Student: A tryptophan stands out in the mostly helical site on our target, a DDE transposase family protein from Bacteroidota. The target sequence is: MSAAQTIADKQFLAKILFTTQKLDQKIVAKRVGISETTMSKWVNEFGWKNLRNRLLVGKEQILSDFYEELEEINESIKDKPKGKRYADTKLGDVRIKLTASIRNLETEMSIADIVGAGMRFIKFLQYKGDMNQVNDFTELWNDFIHAELKK

The starting minibinder is: NEEEKEKEIDQKMIKVFSLFRRYQESGDPELLKQFANAFLELATESGDEMSDDQQELVYNLFQNAFKYLSNEDVAEIFRLIAQI

Modelled complex:
């Protein structure tokens, strides 16, 4: 393995650790076996802070946007004169749909979450020592994953 | 000591994730299979040697790496692991 390949491999793991686990640069540098100076250079040079924000923002950004819109609706109602602080029909419909969307999204699990949960449960079953249970669960969970993919 | 074992596991993780990097560069489905197999090998064969903290790191890292993959690729990783 060449020195250039070793550096590329360390850089890739550092990228994954930093962008997906919200670890401090110091901790990532220690785990990957690089200096904090090198880590800081990579974070800045390759824009990993922006990448981390994009990777973490998906569902959470959508929820944040929904909550912000709901807050604006509630504030607009509060700004009305006393005795008229209620939503009109159009705003009431938006608020109902927004609340339903928030509840649906807050209870939804991503495919990555579902796969991760299955992998952790397989580890639990392996600790208990019955490989037939491991195989049976794994087959069923795979079927469940594919059912979820088709939604 | 614990610090040397932690470094050894970190070195193994670097090697496992090099397969993942090469998959992202080439799109070669064999590399995705090799990554899944290498992760499984790390989790099972090295599991007794890992502290609870190291095990948590390995599983969280693997699960979070899925953010770089499509839902179809993530489901395929699980299917490959299921073939044990």
């Amino acid at each position: 393995m060449s020195a250039a390949q070793t550096i590329a491999d360390k850089q890739f793991l550092a990228k994954i650790l930093f962008t997906t686990q919200k670890l401090d640069q110091k901790i990532v540098a220690k785990r990957v076996g690089i200096s904090e100076t090198t880590m800081s250079k990579w974070v800045n040079e390759f824009g990993w802070k922006n990448l981390r924000n994009r990777l973490l923002v998906g569902k959470e950004q959508i929820l944040s946007d929904f909550y912000e819109e709901l807050e604006e609706i509630n504030e607009s109602i509060k700004d009305k004169p006393k005795g008229k602080r209620y939503a009109d029909t159009k705003l009431g419909d938006v608020r109902i749909k927004l609340t339903a969307s928030i509840r649906n999204l807050e209870t939804e699990m991503s495919i990555a979450d579902i796969v991760g949960a299955g992998m952790r449960f397989i580890k639990f079953l392996q600790y208990k020592g019955d490989m037939n249970q491991v195989n049976d669960f794994t087959e069923l969970w795979n079927d469940f994953i594919h059912a979820e993919l088709k939604k | 000591n614990e610090e040397e074992k932690e470094k050894e596991i970190d070195q193994k993780m670097i090697k496992v994730f090099s397969l993942f990097r090469r998959y992202q560069e080439s799109g070669d489905p064999e590399l995705l299979k090799q990554f899944a197999n290498a992760f499984l090998e790390l989790a099972t064969e090295s599991g007794d040697e890992m502290s609870d903290d190291q095990q948590e790191l390995v599983y969280n890292l693997f699960q979070n790496a899925f953010k770089y993959l499509s839902n179809e690729d993530v489901a395929e990783i699980f299917r490959l692991i299921a073939q044990i």

How do they meet?

Tutor: Binder helix 1 lies against the target's Asp9, Phe12 and Leu13. Helix 3 reaches from the target's Thr20 to Arg120, and helix 4 sets Phe78 against that tryptophan, Trp141. All structures and outcomes here are computed predictions about the interface, with nothing measured.

Student: Does Gln34→Lys + Ala43→Met in the binder compromise recognition of the target?

Tutor: Yes, predicted recognition is severely compromised, and no reliable complex emerges. Both positions are in helix 2 and neither holds a steady target contact beforehand, so contacts don't explain it.

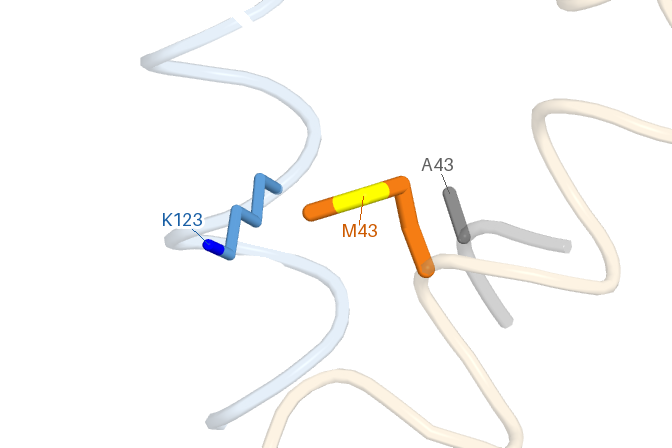
Binder Ala43→Met near target Lys123, with the old side chain gray, the new one orange and target residues blue. Throughout, dashed lines are the polar contacts of just the one model drawn; some don't hold up in repeat predictions, and the text doesn't count them.

Student: What is the binding consequence of Asn64→Thr + Phe66→Leu?

Tutor: Improvement, as predicted. In helix 3, Thr64 keeps asparagine's packing on target Thr20 and adds a hydrogen bond to Gln21. Phe66 rests on the target's Val115 and Met119, whereas Leu66 only grazes Ala112 and Val115. The new bond may help, though the substitutions share the credit. Both carry forward into the running best.

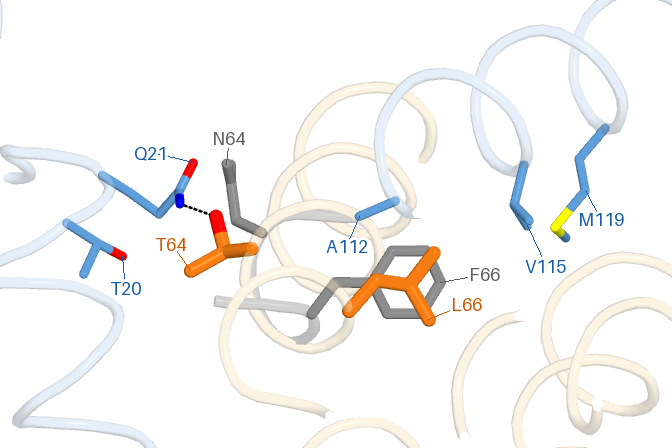
Asn64→Thr + Phe66→Leu with target Thr20, Gln21, Ala112, Val115 and Met119.

Student: With Met13→Tyr + Thr64→His, does the binder become less sticky?

Tutor: Yes, less sticky in the prediction. Tyr13 in helix 1 packs on target Leu13, which methionine only brushes. His64 reaches the target's Ile16 and Thr20 but loses the bond to Gln21, and binder Leu61 also leaves Gln21. A ring may be too bulky here.

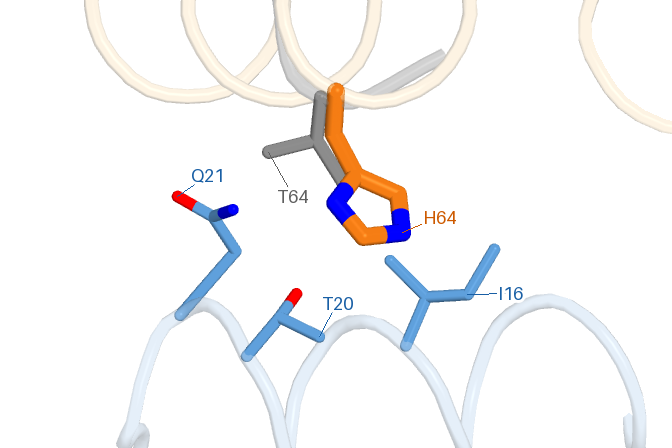
Thr64→His with target Ile16, Thr20 and Gln21.

Student: Does Ile14→Leu + Ala75→Arg compromise binding relative to the running best?

Tutor: Yes, it compromises predicted binding. Leu14 in helix 1 keeps the target's Asp9 and Leu13 but trades Val32 for Lys10. Arg75 in helix 4 leans on target Leu149, which alanine hardly reaches, while binder Phe78 loses the target's Met119 and Ile122. The long arginine may unseat that helix.

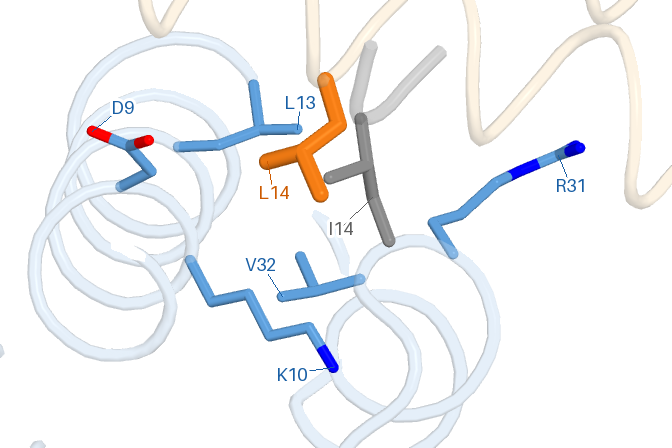
Ile14→Leu with target Asp9, Lys10, Leu13 and Val32.

Student: Does Met13→Leu + Asn60→Ser compromise recognition?

Tutor: No, predicted recognition is about the same. Either side chain at 13 only skims target Leu13. Ser60 in helix 3 turns a faint contact with target Gln21 into a hydrogen bond, but binder Phe39 and Tyr59 lose packing on the target's Met119 and Lys123, perhaps cancelling the gain. Neither substitution is kept.

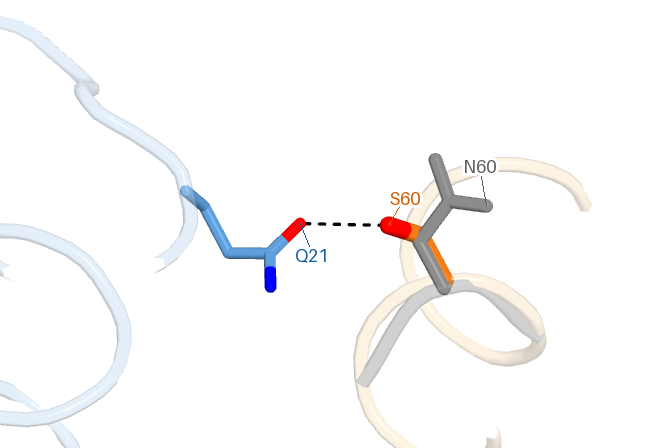
Asn60→Ser with target Gln21.

Student: Sum up the binding consequence of Asn60→Ile + Thr64→Lys + Asn71→Leu.

Tutor: A steep predicted decline, with no dependable placement of the binder. Beforehand, Asn60 and Thr64 sit by target Gln21, and Asn71 in helix 4 packs on the target's Ile111 and Leu149. Losing threonine's hydrogen bond while crowding in a long lysine could be costly, but the substitutions can't be separated.

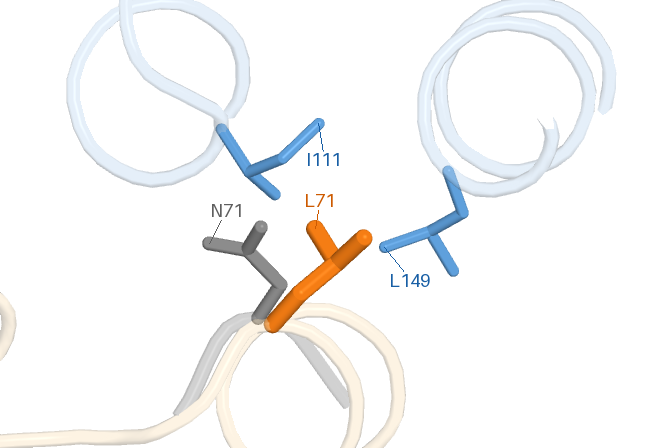
Asn71→Leu laid onto the earlier design's pose, with target Ile111 and Leu149.

Student: Is the Leu57→Pro + Leu66→Tyr mutant less sticky?

Tutor: Yes, it is expected to be far less sticky, and its pose is unresolved. Leu57 normally nestles against the target's Leu17, Gln21, Leu23 and Arg31. Proline lacks that reach and a backbone amide hydrogen, so it probably disrupts helix 3. Tyr66 also brings a polar hydroxyl to a position facing the target's nonpolar Ala112 and Val115.

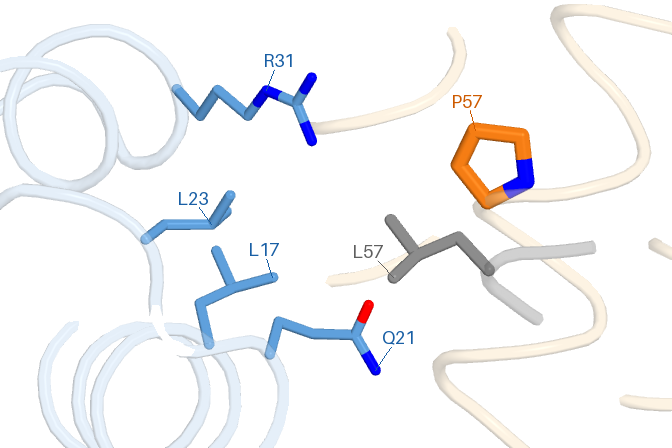
Leu57→Pro with target Leu17, Gln21, Leu23 and Arg31.

Student: Does Arg21→Val + Phe78→Thr compromise binding against the running best?

Tutor: Yes, drastically in the model, which finds no convincing complex. Arg21 in helix 1 packs on the target's Ala8 and Phe12 and forms a salt bridge with Asp9. Phe78 fills a largely hydrophobic pocket lined by the target's Val115, Met119, Ile122, Thr138, Trp141, Asn142 and Ile145. Valine has no charge and threonine is too small for the pocket, so either loss could matter.

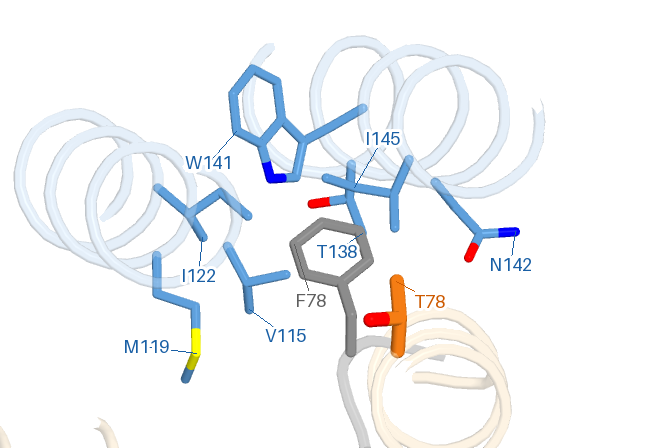
Phe78→Thr with target Val115, Met119, Ile122, Trp141 and Ile145.

Student: Does recognition suffer with Gln63→Glu + Arg79→Ser?

Tutor: No, predicted recognition improves. Glu63 in helix 3 exchanges a hydrogen bond to the backbone of target Ala112 for a salt bridge with Arg120, which binder Tyr59 and Asn60 now also engage. Ser79 in helix 4 hydrogen-bonds to target Asn142, which arginine merely grazes. Both appear to suit their polar partners better, and both carry forward.

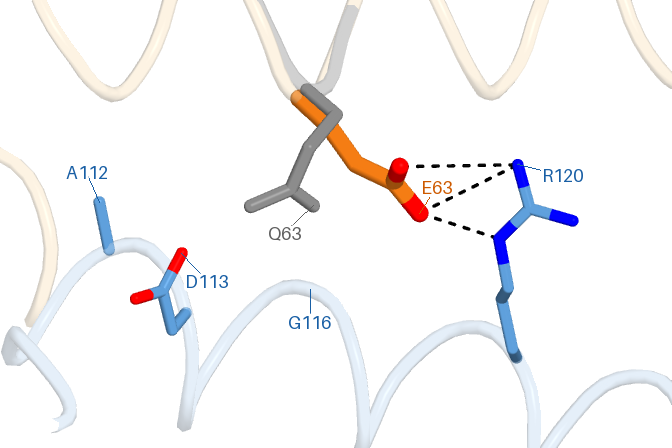
Gln63→Glu with target Ala112 and Arg120.

Student: A verdict on the binding consequence of Ser18→Gly + Val74→Ile + Ile84→Gln?

Tutor: Improvement, by prediction. Ile74 in helix 4 meets the same target residues as valine, Ile111, Ala112 and Val115, and its extra carbon may fill that hydrophobic patch better. Gly18 in helix 1 nearly lets go of target Asp9, perhaps making room for binder Arg22, which gains a salt bridge there. Terminal position 84 has no steady contact either way. The credit is shared, and all three are kept.

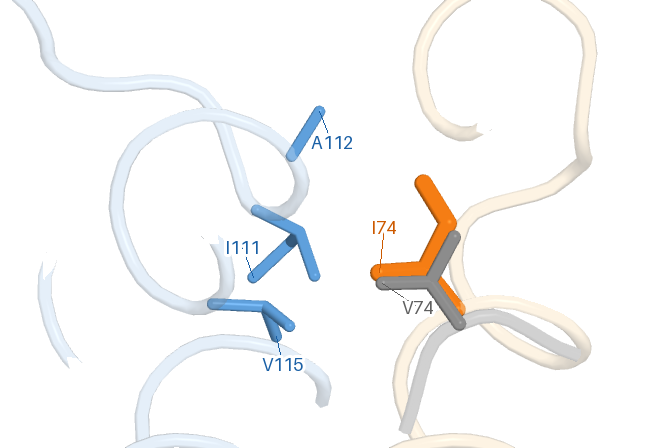
Val74→Ile with target Ile111, Ala112 and Val115.

Student: Does Gln55→Arg + Asn71→Ala make the binder less sticky?

Tutor: Yes, the computed stickiness falls. Gln55 in helix 3 hydrogen-bonds to target Lys123, whereas arginine only packs there, placing like charges together. Ala71 keeps target Ile111 but no longer reaches Leu149. A new salt bridge from binder Glu56 to Lys123 apparently doesn't compensate.

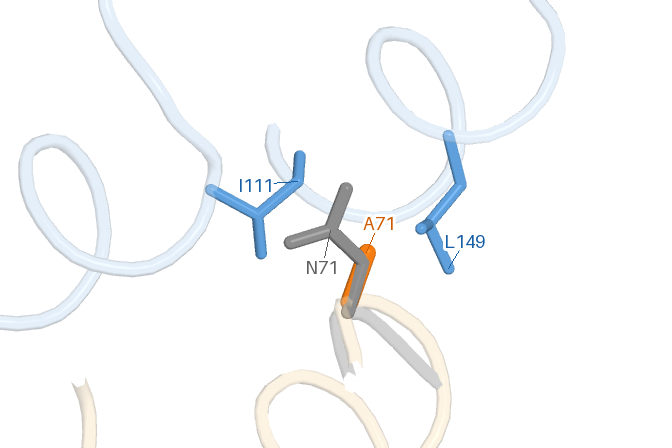
Asn71→Ala with target Ile111 and Leu149.

Student: Does Met13→Leu + Arg21→Glu + Tyr68→Phe compromise binding relative to the running best?

Tutor: Yes, modelled binding weakens. Glu21 pairs with target Lys15 but gives up Ala8 and the salt bridge to Asp9. Leu13 stays marginal, and Phe68 in helix 3 adds target Leu55 to its contact with Val57. I suspect the charge reversal beside an acidic residue, especially as helix 1 sheds other packing.

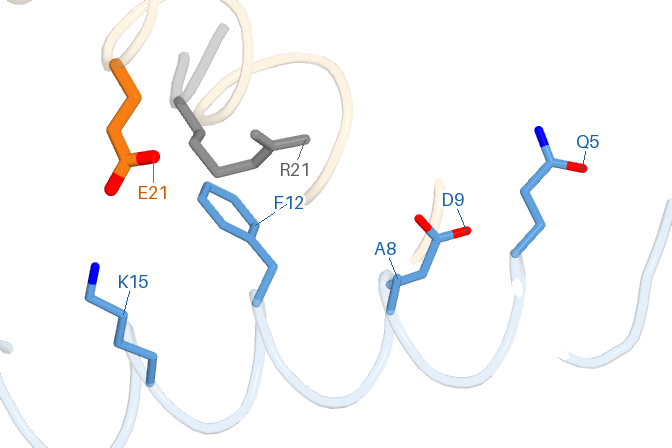
Arg21→Glu with target Ala8, Asp9, Phe12 and Lys15.

Student: Is recognition compromised by Arg22→Tyr + Tyr59→Asp?

Tutor: Yes, according to the prediction. Tyr22 replaces the salt bridge to target Asp9 with hydrogen bonds to Gln5 and Asp9. Asp59 pairs with target Lys123 but abandons the ring's packing across Met119, Arg120 and Lys123. Those long side chains offer nonpolar surface that a short acid probably can't cover.

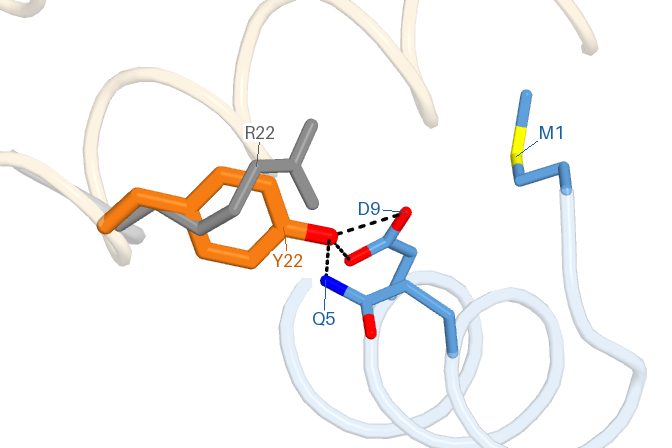
Arg22→Tyr with target Gln5 and Asp9.

Student: Give me the binding consequence of Ile14→Leu + Ala82→Gly.

Tutor: Decline, in the model. Leu14 again loses target Val32, keeping Asp9, Lys10 and Leu13. Gly82 drops a light touch on target Thr138 and may loosen the end of helix 4. Both mutants with Leu14 fare worse, though each carries another substitution.

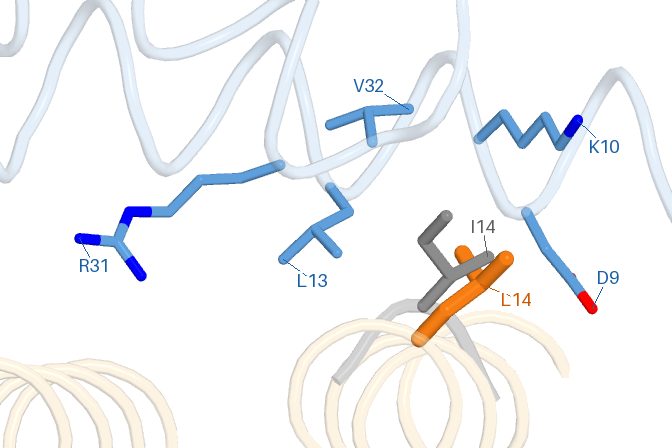
Ile14→Leu with target Asp9, Lys10, Leu13 and Val32.

Student: With Ile14→Val + Leu19→Tyr, is the binder less sticky?

Tutor: No, it is predicted to be about equally sticky, and the running best stands. Position 19 in helix 1 makes no steady contact either way. Val14 also loses target Val32, so that loss alone is unlikely to explain the leucine results. Branching next to the backbone, shared by valine and isoleucine, may suit this spot, or new salt bridges from binder Glu6 to the target's Lys30 and Arg31 may compensate.

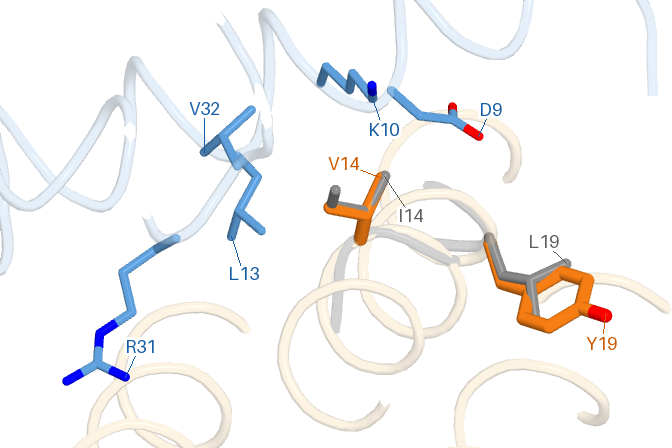
Ile14→Val + Leu19→Tyr with target Asp9, Lys10, Leu13, Arg31 and Val32.

Student: Does Gln24→Leu + Ala82→Thr compromise binding compared with the running best?

Tutor: Yes, expected binding drops. Leu24 in helix 1 gains packing on target Phe12, and Thr82 firms up the contact with Thr138. However, binder Phe78 loses Thr138, and binder Lys67 leaves target Val57. Threonine may compete with the phenylalanine, though the contacts give no clear answer.

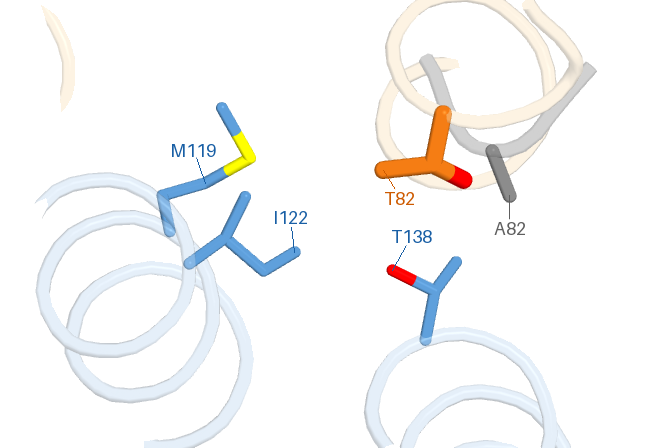
Ala82→Thr with target Met119, Ile122 and Thr138.

Student: Does Asp52→Lys + Gln55→Arg + Ile77→Ala compromise recognition?

Tutor: Yes, predicted recognition falls sharply. Arg55 loses the hydrogen bond to target Lys123, while positions 52 and 77 have no steady target contact before or after. Added positive charge on helix 3 may repel this basic patch, and trimming Ile77 may weaken the binder's own packing around helix 4.

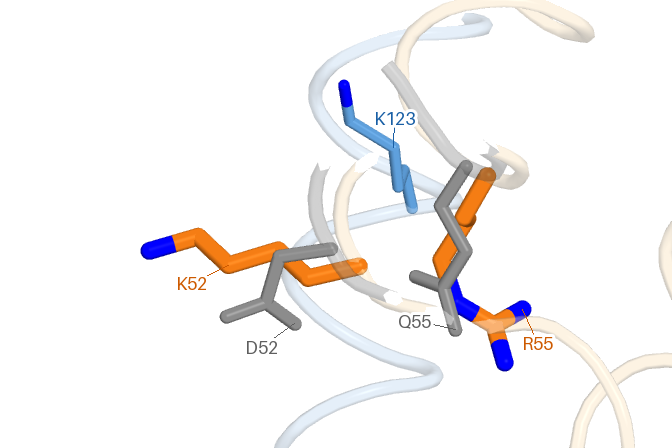
Gln55→Arg + Asp52→Lys with target Lys123.

Student: And the binding consequence of Ala43→Met + Glu56→Asp?

Tutor: Decline, as computed. Asp56 in helix 3 keeps the charge but loses the salt bridge to target Arg120, presumably because it is one carbon shorter. Met43 makes no steady target contact, but it also appears in another unfavorable mutant, so it may contribute.

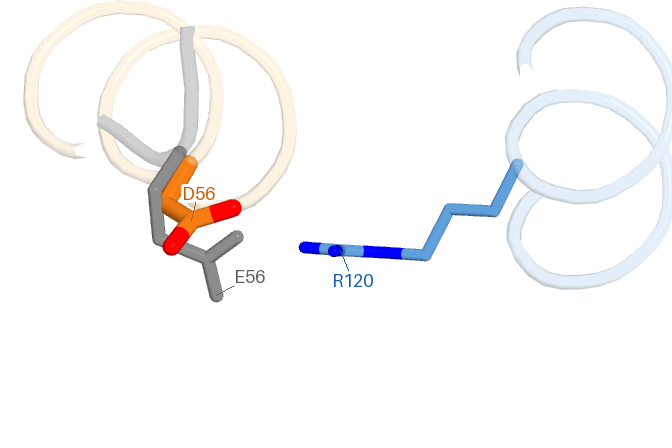
Glu56→Asp with target Arg120.

Student: Which design is best overall?

Tutor: The one with Ser18→Gly + Gln63→Glu + Asn64→Thr + Phe66→Leu + Val74→Ile + Arg79→Ser + Ile84→Gln. It is predicted to bind far better than the start, with a confidently modelled interface. Its sequence is: NEEEKEKEIDQKMIKVFGLFRRYQESGDPELLKQFANAFLELATESGDEMSDDQQELVYNLFETALKYLSNEDIAEIFSLIAQQ

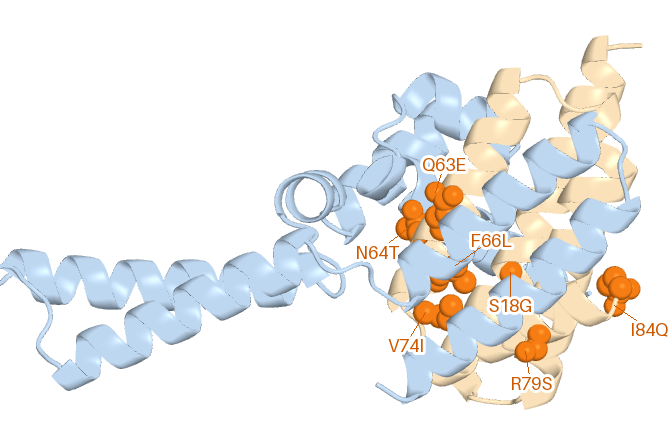
The final complex, with the target pale blue, the binder pale orange and side chains that differ from the start as orange spheres.

Student: What does this target want from a binder?

Tutor: With the caution that every substitution comes in company, the predictions favor hydrophobic packing bordered by matched polar groups. On helix 4, that means a large aromatic at 78 in the target's Trp141 pocket, isoleucine at 74 against Ile111 and Val115, and serine at 79 for Asn142.

On helix 3, they favor glutamates at 56 and 63 for target Arg120, tyrosine at 59 across Met119 and Lys123, and glutamine at 55 for Lys123. Leucine at 57 and threonine at 64 serve the target's Leu17, Thr20 and Gln21, and leucine at 66 meets Val115. On helix 1, they favor isoleucine or valine at 14 against target Leu13, and arginines at 21 and 22 for Asp9.

They disfavor like charges facing the target's Asp9 or Lys123, proline within helix 3, bulk at 64, and shorter side chains at 56, 59 or 78.